The target was a YlxR domain-containing protein from Alphaproteobacteria.

Target sequence: MSDPVRRCIATGQTRKKEELLRFVVSPDGLLVLDIRGKLPGRGIWISCSRTDIELACKKGLFSRSAKQKITVPESLAESVENALAARCLNTLGLGRRSGLVKTGFAKVEASLKAGKAAVLLAANDGSEDGRKKLRWLAASLPIVELFSSAELSQALGQGNSVHASLVRGGLTDKFLVEVSKLAGFRNQDDEGERTGSE

Starting minibinder sequence: MNEENLTPEEKKAYENLKKAKKKDEALGGGGLPSLFADGLNEFIADFENSPEFDGLSDEEASAKLQEKMEIYARMKEKVLAQ

Computed backbone of the complex, before any changes:
């Protein structure tokens, strides 16, 4: 019977594969994030956590796990964060092009009131009274605040994108999984809002 | 010259790597490993999103992905030798 679990090289704890990041070593010895989980080779598994990535880099844990000399990209945690964010935003953009995304306060509000939204996205660098109302309407839904208005605007192809919603479906489920991984690299609960907002 | 003998895939990887090298230079240098890792993922993603990939068994997909990674590694050596 196959066991879908792996051990995190930083914590030593065993977790489900889908909760971890997978790295492989390329033929020329470069450590590469395997974001889609399909690259060949022995996997090096680590928590979706900036802290754990930084610890593994500081202590040489990737090289130790690979049992060979490897090149670890500098600022690996930042590269991982950027790759995970890009993947989330690409999925969001596909949803937009597929007609699964509503953008802007009025359209998002209408989608929430009609019970058609499965996720509320709100830019992390804006917000005030409008955000408060939409959050209230979305009280039973996942709310994603990991992206700036610039990131949302670029992904959605519309300037000043501060709010968006996704309908239910497989694309939205995929988006939420990707977001759950990104959350370990962007401050959301513990630190992110305390540093500038009050 | 040597580019005349590159397959279409090799040319694609080579151009991807040249772009990464140029970007690193524009950013002040020192970031090639990260940019090459990003470039490899783009190169692989292009294949994984192709109709060819959709028709492959798991074993065929794994073998093809290994080939793509080896192509990238060879072209990386070529770009760095410039």
């Amino acid at each position: 019977m196959s066991d879908p679990v792996r051990r995190c090289i930083a914590t030593g704890q065993t977790r489900k594969k889908e909760e971890l990041l997978r790295f492989v070593v390329s033929p020329d010895g470069l450590l590469v994030l395997d974001i889609r989980g399909k690259l060949p080779g022995r996997g090096i598994w680590i928590s979706c956590s900036r802290t754990d990535i930084e610890l593994a880099c500081k202590k040489g844990l990737f090289s130790r796990s690979a049992k060979q000399k490897i090149t670890v990209p500098e600022s690996l945690a930042e590269s991982v964060e950027n790759a995970l964010a890009a993947r989330c935003l690409n999925t969001l953009g596909l949803g937009r092009r597929s007609g699964l995304v509503k953008t802007g306060f009025a359209k998002v509000e209408a989608s929430l009131k009609a019970g058609k939204a499965a996720v509320l996205l709100a830019a992390n660098d804006g917000s005030e009274d409008g955000r408060k109302k939409l959050r209230w309407l979305a009280a039973s839904l996942p709310i994603v605040e990991l992206f700036s208005s610039a990131e949302l605007s670029q992904a959605l192809g519309q300037g000043n994108s501060v709010h968006a919603s996704l309908v239910r479906g497989g694309l939205t489920d995929k988006f939420l999984v990707e977001v759950s991984k990104l959350a370990g690299f962007r401050n959301q609960d513990d630190e992110g809002e305390r540093t500038g907002s009050e | 010259m040597n580019e005349e003998n590159l397959t279409p895939e090799e040319k694609k990887a080579y151009e991807n790597l040249k772009k990464a090298k140029k970007k690193d230079e524009a950013l002040g240098g020192g970031g090639l490993p990260s940019l090459f890792a990003d470039g490899l993922n783009e190169f692989i993603a292009d294949f994984e999103n192709s109709p060819e990939f959709d028709g492959l068994s798991d074993e065929e997909a794994s073998a093809k992905l290994q080939e793509k990674m080896e192509i990238y590694a060879r072209m990386k050596e070529k770009v760095l030798a410039q």

All structures and all effects on binding were predicted by computation, and none was measured.

The first design combined Asn41Gly with Lys76Asp and was a far poorer predicted binder than the starting sequence. Binder Asn41, in helix 2, had formed a hydrogen bond to the backbone of target Leu33, and binder Lys76, in helix 4, a salt bridge with target Asp28. The variant could not be placed reliably on the target. Glycine has no side chain to make that hydrogen bond, and aspartate would face a like charge, so either mutation or both could have been responsible. The starting sequence remained the current lead.

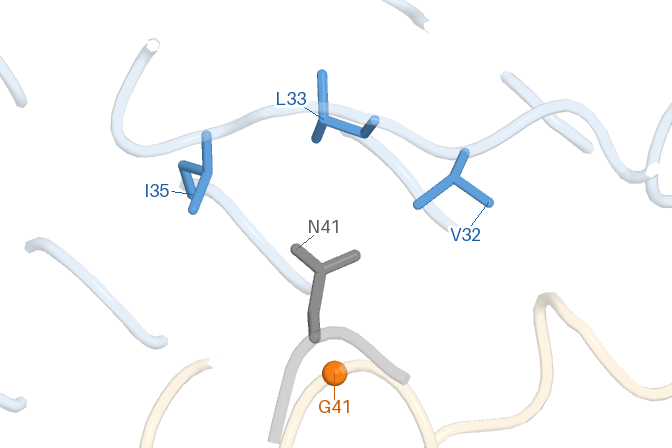
Asn41Gly near target Val32, Leu33 and Ile35, with the variant overlaid on the earlier pose and the old side chain in gray, the new residue in orange and target residues in blue. Dashes in these pictures mark polar contacts in a single prediction; the text counts only contacts that most of the models share.

Lys76Phe left predicted binding essentially unchanged and was not kept. The salt bridge to target Asp28 gave way to packing of the phenyl ring against the same residue. Elsewhere, binder Ser34 and Asp38 gained hydrogen bonds to the backbone of target Val72 and Glu74, respectively, while binder Asn49 lost its hydrogen bond to target Arg36. The charge pair thus appeared replaceable, perhaps because the new contacts compensated for it.

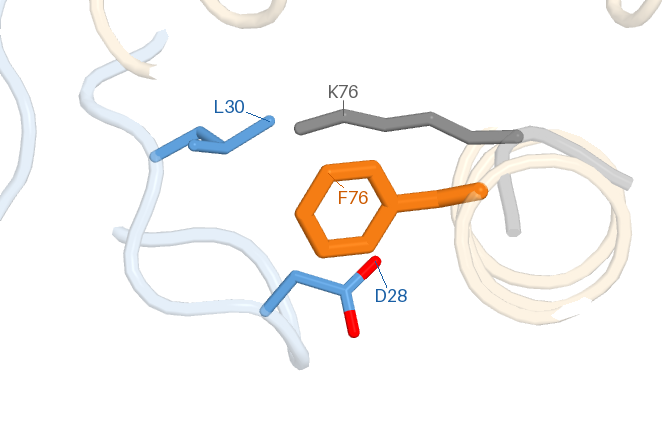
Lys76Phe beside target Asp28 and Leu30.

At the same position, Lys76Asn was predicted to impair binding and was discarded. Asparagine made a hydrogen bond to target Asp28 in place of the salt bridge, and binder Ala73 came against target Pro27. The bond from binder Asn49 to target Arg36 was again lost, but that loss had been tolerated with phenylalanine. A short, neutral amide may have offered neither the charge of lysine nor the packing surface of a ring.

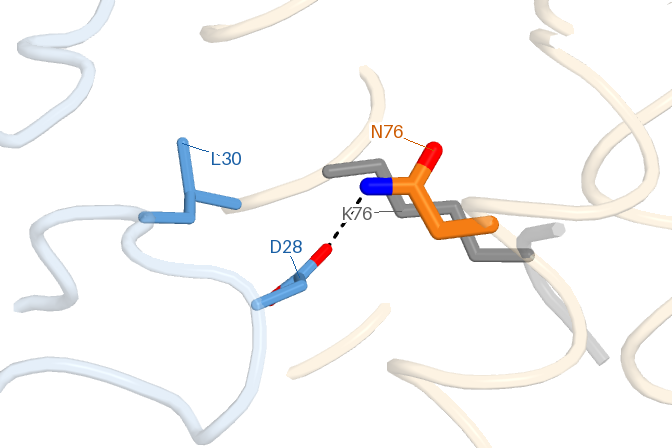
Lys76Asn with target Asp28 and Leu30.

Asp38Glu, in helix 2, gave a better predicted binder and became the current lead. Neither the aspartate nor the glutamate held a persistent contact with the target. The mutation preserved the charge and added a methylene group, and the contacts did not explain the gain.

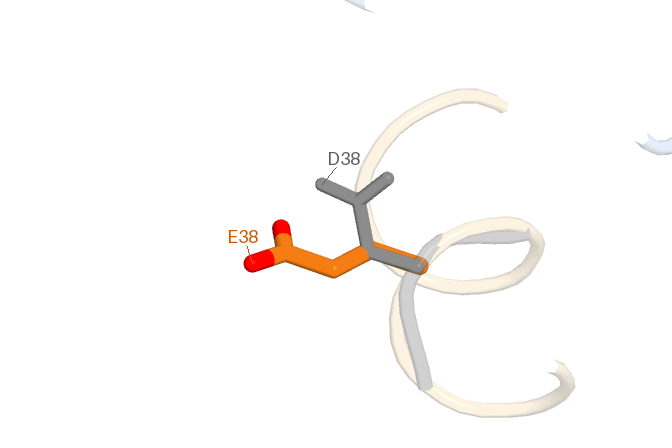
Asp38Glu, with no target residue near enough to be drawn.

Introducing Glu48Lys into this new lead was predicted to impair binding. Binder Glu48 had rested against target Arg36 and formed a salt bridge with it. The lysine instead paired with target Asp34, with a backbone hydrogen bond to Arg36, and the binder shifted. Its Ser34, Ala37 and Glu38 picked up contacts around target Pro73 and Glu74, but its Pro33 left target Thr71 and Pro73, and its Glu70 left target Pro27. The new charge pair apparently did not make up for the interactions given up, and Glu48 was retained.

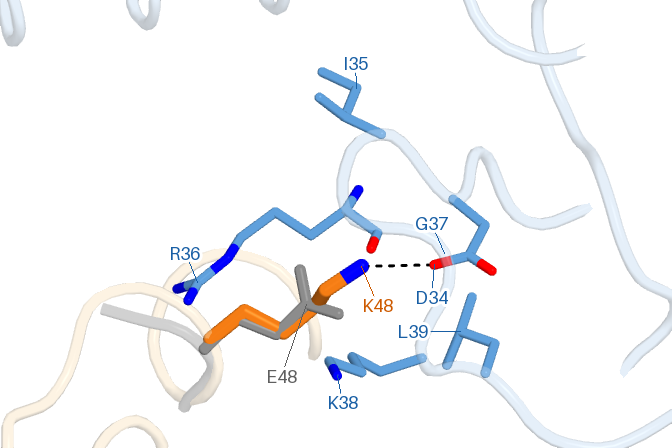
Glu48Lys near target Asp34, Arg36 and Lys38, with the old binder overlaid on the new pose.

The design carrying both Phe53Trp and Gln66Arg showed no appreciable change in predicted binding. In helix 3, binder Phe53 had only grazed target Lys38, whereas the larger tryptophan packed against it. Binder Arg66 lay against target Pro40, as the glutamine had, presumably through the methylene groups that both side chains possess. The added bulk brought no net benefit, and neither mutation was carried forward.

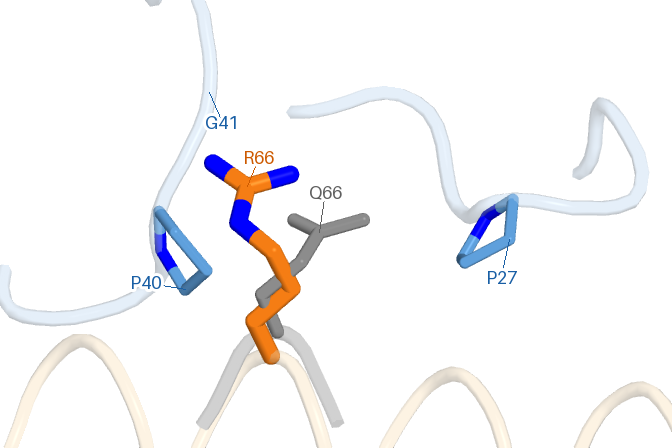
Gln66Arg with target Pro27, Pro40 and Gly41.

Gln66Met, made alone, was predicted to be about neutral for binding. Methionine took over the contact of glutamine with target Pro40. Amide, basic and nonpolar side chains had all now made this contact, suggesting that it depended more on reach than on the terminal group. The current lead was unchanged.

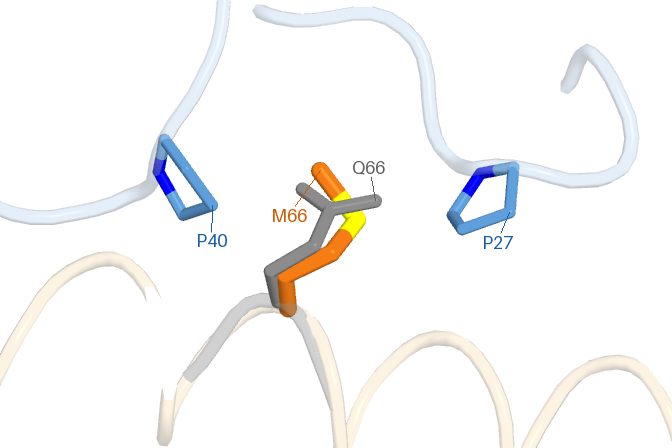
Gln66Met beside target Pro27 and Pro40.

Ile44Glu was predicted to impair binding severely and was rejected. Binder Ile44, in helix 2, had made only marginal contact with target Leu39, and the glutamate packed against that leucine more fully. The closer contact was chemically mismatched, however: a carboxylate pressed against a hydrocarbon side chain gives up water without gaining a polar partner, which probably accounted for the loss.

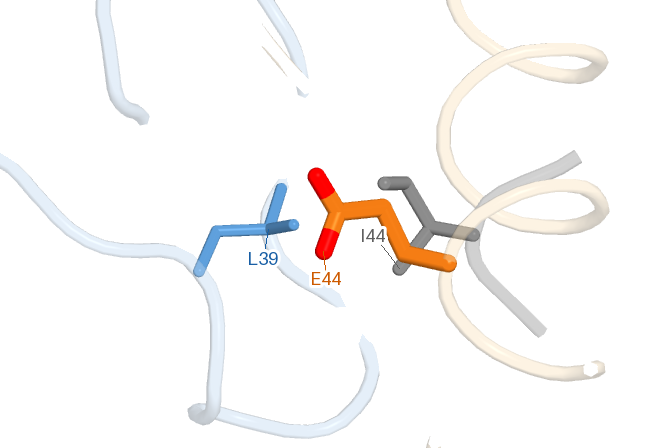
Ile44Glu next to target Leu39.

With Leu40Ile, predicted binding stayed about level with that of the current lead, which kept its leucine. Both isomers packed against target Val32. Binder Ala37 also came into contact with that valine, and binder Glu48 moved its packing from target Arg36 to Lys38. This nonpolar site on a target strand seemed tolerant of a change in side-chain branching.

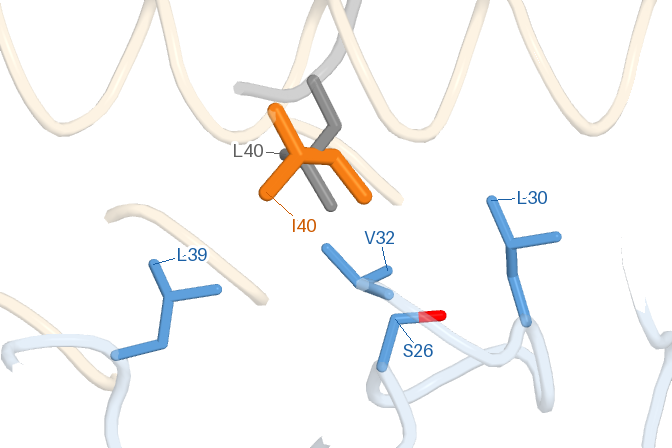
Leu40Ile among target Ser26, Leu30, Val32 and Leu39.

Met69Glu produced a much poorer predicted binder. Binder Met69 had reached from helix 4 to target Ser26, Pro27 and Pro40, bridging separate stretches of the target chain. No dependable binding pose emerged for the variant, so its contacts could not be assessed. A flexible, nonpolar methionine fits well against proline rings, and a charge was probably too costly to bury there. The methionine was kept.

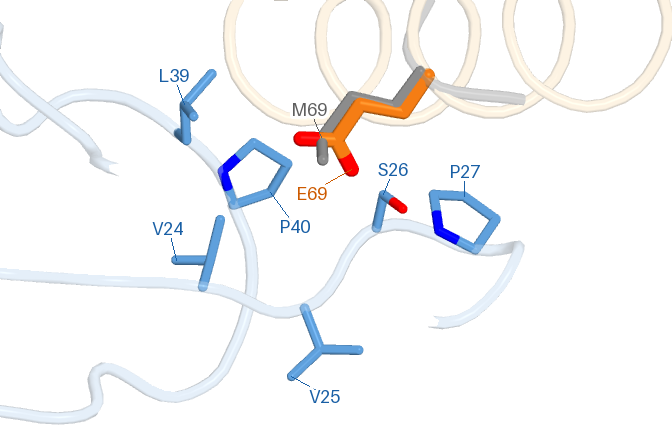
Met69Glu near target Ser26, Pro27, Leu39 and Pro40, with the variant overlaid on the earlier pose.

Pro33Asp, in helix 2, was predicted to improve binding and joined Asp38Glu in the current lead. The proline had packed against target Thr71 and Pro73. Aspartate preserved those contacts and added target Leu30, although it also sat close to the like charge of target Glu74. The added packing may have outweighed that repulsion, or removing the proline may have let the helix settle more favorably.

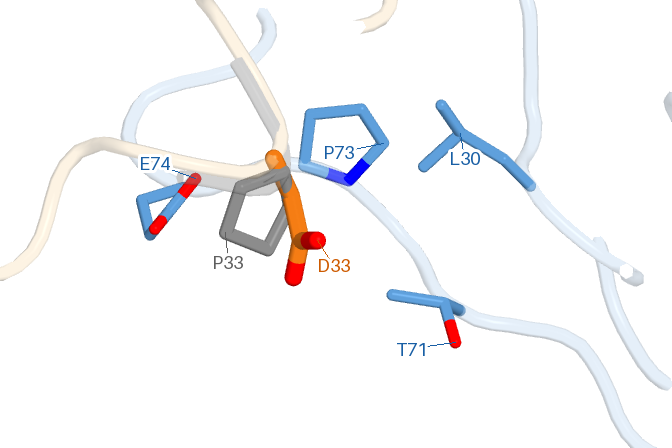
Pro33Asp with target Leu30, Thr71, Pro73 and Glu74.

The charge reversal Glu70Lys made little difference to predicted binding and was not adopted. Glutamate and lysine both lay against target Pro27. Because proline carries no charge, the contact probably relied on the aliphatic part of either side chain.

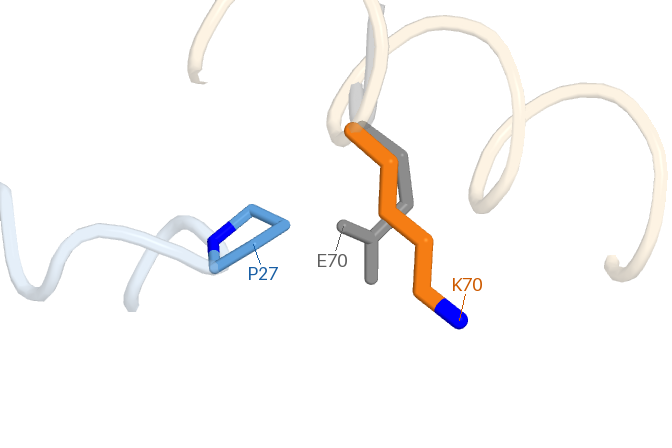
Glu70Lys beside target Pro27.

Together, Leu32Phe and Leu65Tyr were predicted to impair binding greatly. Binder Leu32 had just brushed target Glu74, and the phenylalanine made no lasting contact. Binder Leu65 had packed against target Lys38 and Pro40, whereas the tyrosine retained only Pro40. Binder Phe36 and Ala73 gained contacts with target Leu30 and Pro27, respectively, and binder Asp33 lost target Thr71. A rigid ring may have fitted poorly in the space Leu65 had filled, but neither mutation was tested alone. Both were dropped.

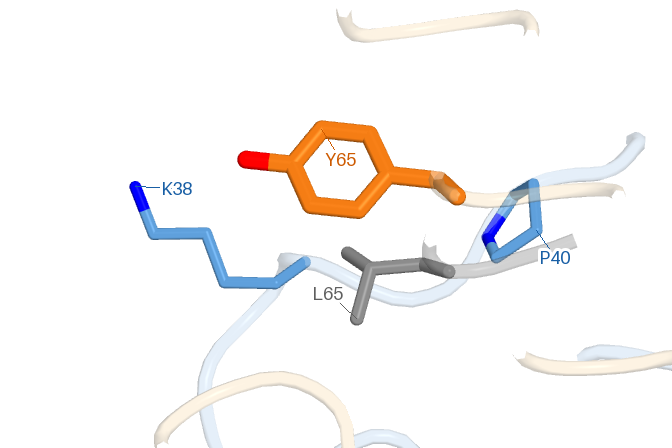
Leu65Tyr with target Lys38 and Pro40.

Asn41Glu yielded a poorer predicted binder than the current lead. The hydrogen bond to the backbone of target Leu33 disappeared, leaving the glutamate in only light contact with target Leu33 and Ala83. The pose shifted: binder Asp33 lost target Leu30 and Pro73, and binder Ser34 lost a hydrogen bond to target Ser79. Binder Phe53 gained packing against target Lys38, and binder Glu48 gained a backbone hydrogen bond to target Arg36 but approached the like-charged Asp34. An amide can donate a hydrogen bond as well as accept one, which a carboxylate cannot, and this may be why asparagine suited the target strand. Asn41 was retained.

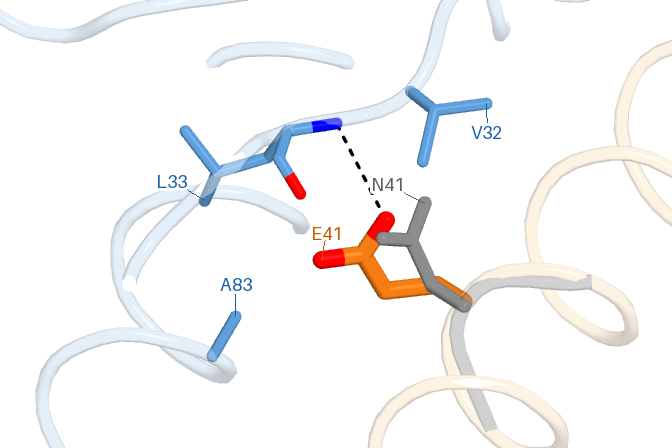
Asn41Glu near target Val32, Leu33 and Ala83, with the old binder overlaid on the new pose.

Pairing Gln66Met with Ala73Lys was predicted to improve binding, and both mutations entered the current lead. Binder Met66 packed against target Pro40 and binder Lys73 against target Asp28, as their predecessors had. The pose shifted so that binder Ser34 bonded to the backbone of target Val72 and lay against Glu74, and binder Ala37 reached target Leu30, while binder Asp33 left target Leu30, Thr71 and Pro73. Gln66Met alone had been neutral in an earlier lead, which pointed to the lysine or to the combination. A positive charge near target Asp28 could have helped, although Lys73 formed no salt bridge in the model.

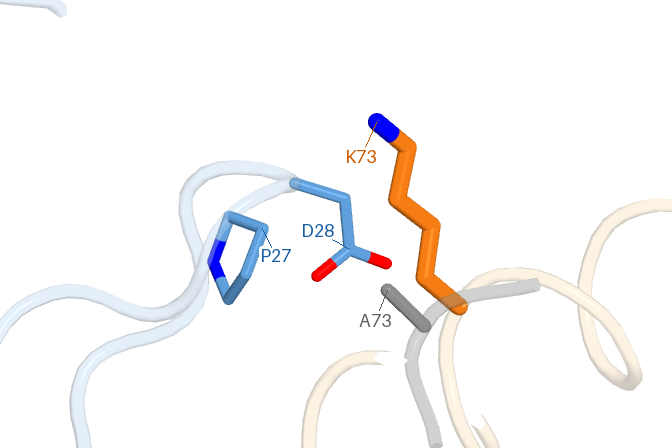
Ala73Lys beside target Pro27 and Asp28.

Leu40Glu made the design a far poorer predicted binder and was discarded. Binder Leu40 had been seated against target Leu30 and Val32. The variant took a different pose, in which the glutamate packed against target Arg7 and formed a salt bridge with it. Given that isoleucine had been tolerated, the likely cause was that the nonpolar patch could not accommodate a charge, and the new salt bridge did not compensate.

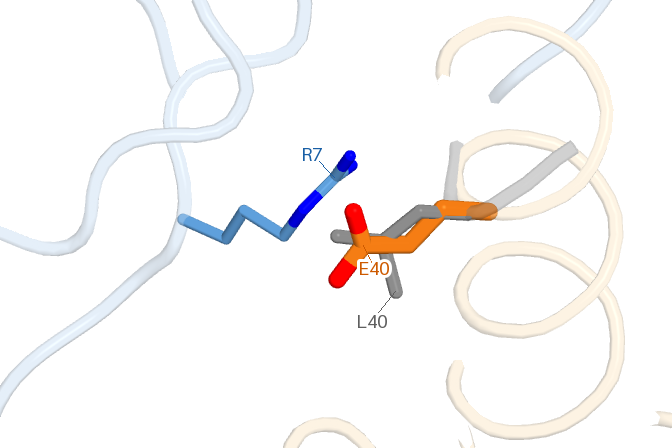
Leu40Glu with target Arg7, the old binder being overlaid on the new pose.

Asp58Gln, in helix 4, was predicted to impair binding and was not kept. The aspartate had packed against target Lys38 and formed a salt bridge with it, whereas glutamine found no stable partner. The pose shifted, restoring the contacts of binder Asp33 with target Leu30, Thr71 and Pro73 but removing those that binder Ser34 and Ala37 had recently gained. The charge pair may therefore have helped to hold the whole binder in its orientation.

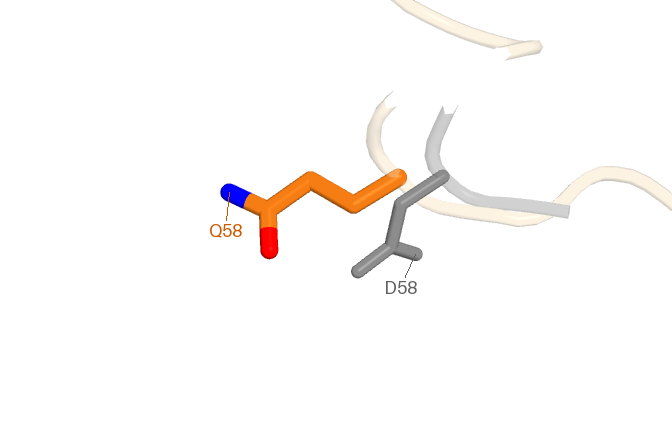
Asp58Gln, with the old binder overlaid on the new pose and no target residue near enough to be drawn.

The best design overall carried Pro33Asp, Asp38Glu, Gln66Met and Ala73Lys. It was a far better predicted binder than the starting sequence, and its interface was modelled with confidence.

Final sequence: MNEENLTPEEKKAYENLKKAKKKDEALGGGGLDSLFAEGLNEFIADFENSPEFDGLSDEEASAKLMEKMEIYKRMKEKVLAQ

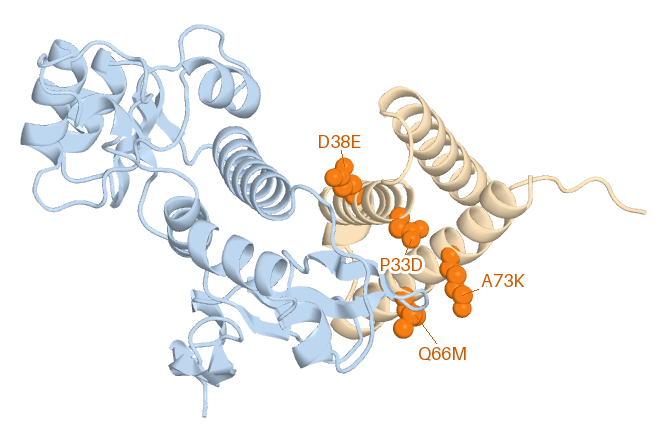
The final complex, with the target in pale blue, the binder in pale orange and the side chains that differ from the start as orange spheres.

Taken together, the predictions favored a binder that laid helix 2 along the target strand from Leu30 to Leu33 and helix 4 across the target loops bearing Pro27 and Pro40. At the center they favored nonpolar binder side chains: leucine or isoleucine at position 40 and isoleucine at 44, against target Val32, and methionine at 69, against target Ser26, Pro27, Leu39 and Pro40. Leucine at binder position 65 probably belonged to this group, although it was changed only alongside another mutation. Asparagine was preferred at binder position 41, where it bonded to the backbone of target Leu31 and Leu33 in the final model.

Around this center, the predictions favored acidic residues at binder positions 48 and 58, facing the basic target loop containing Arg36 and Lys38. Near target Asp28 they favored lysine at binder position 73, introduced together with Met66, and lysine or phenylalanine at 76. Binder Asp33 and Glu38 each helped when introduced, for less clear reasons, while positions 66 and 70 accepted long side chains of differing chemistry. The changes to avoid, on these predictions, were above all glutamate at binder positions 40, 44 or 69, and also loss of the amide at 41, replacement of the acids at 48 or 58, and a short polar side chain at 76.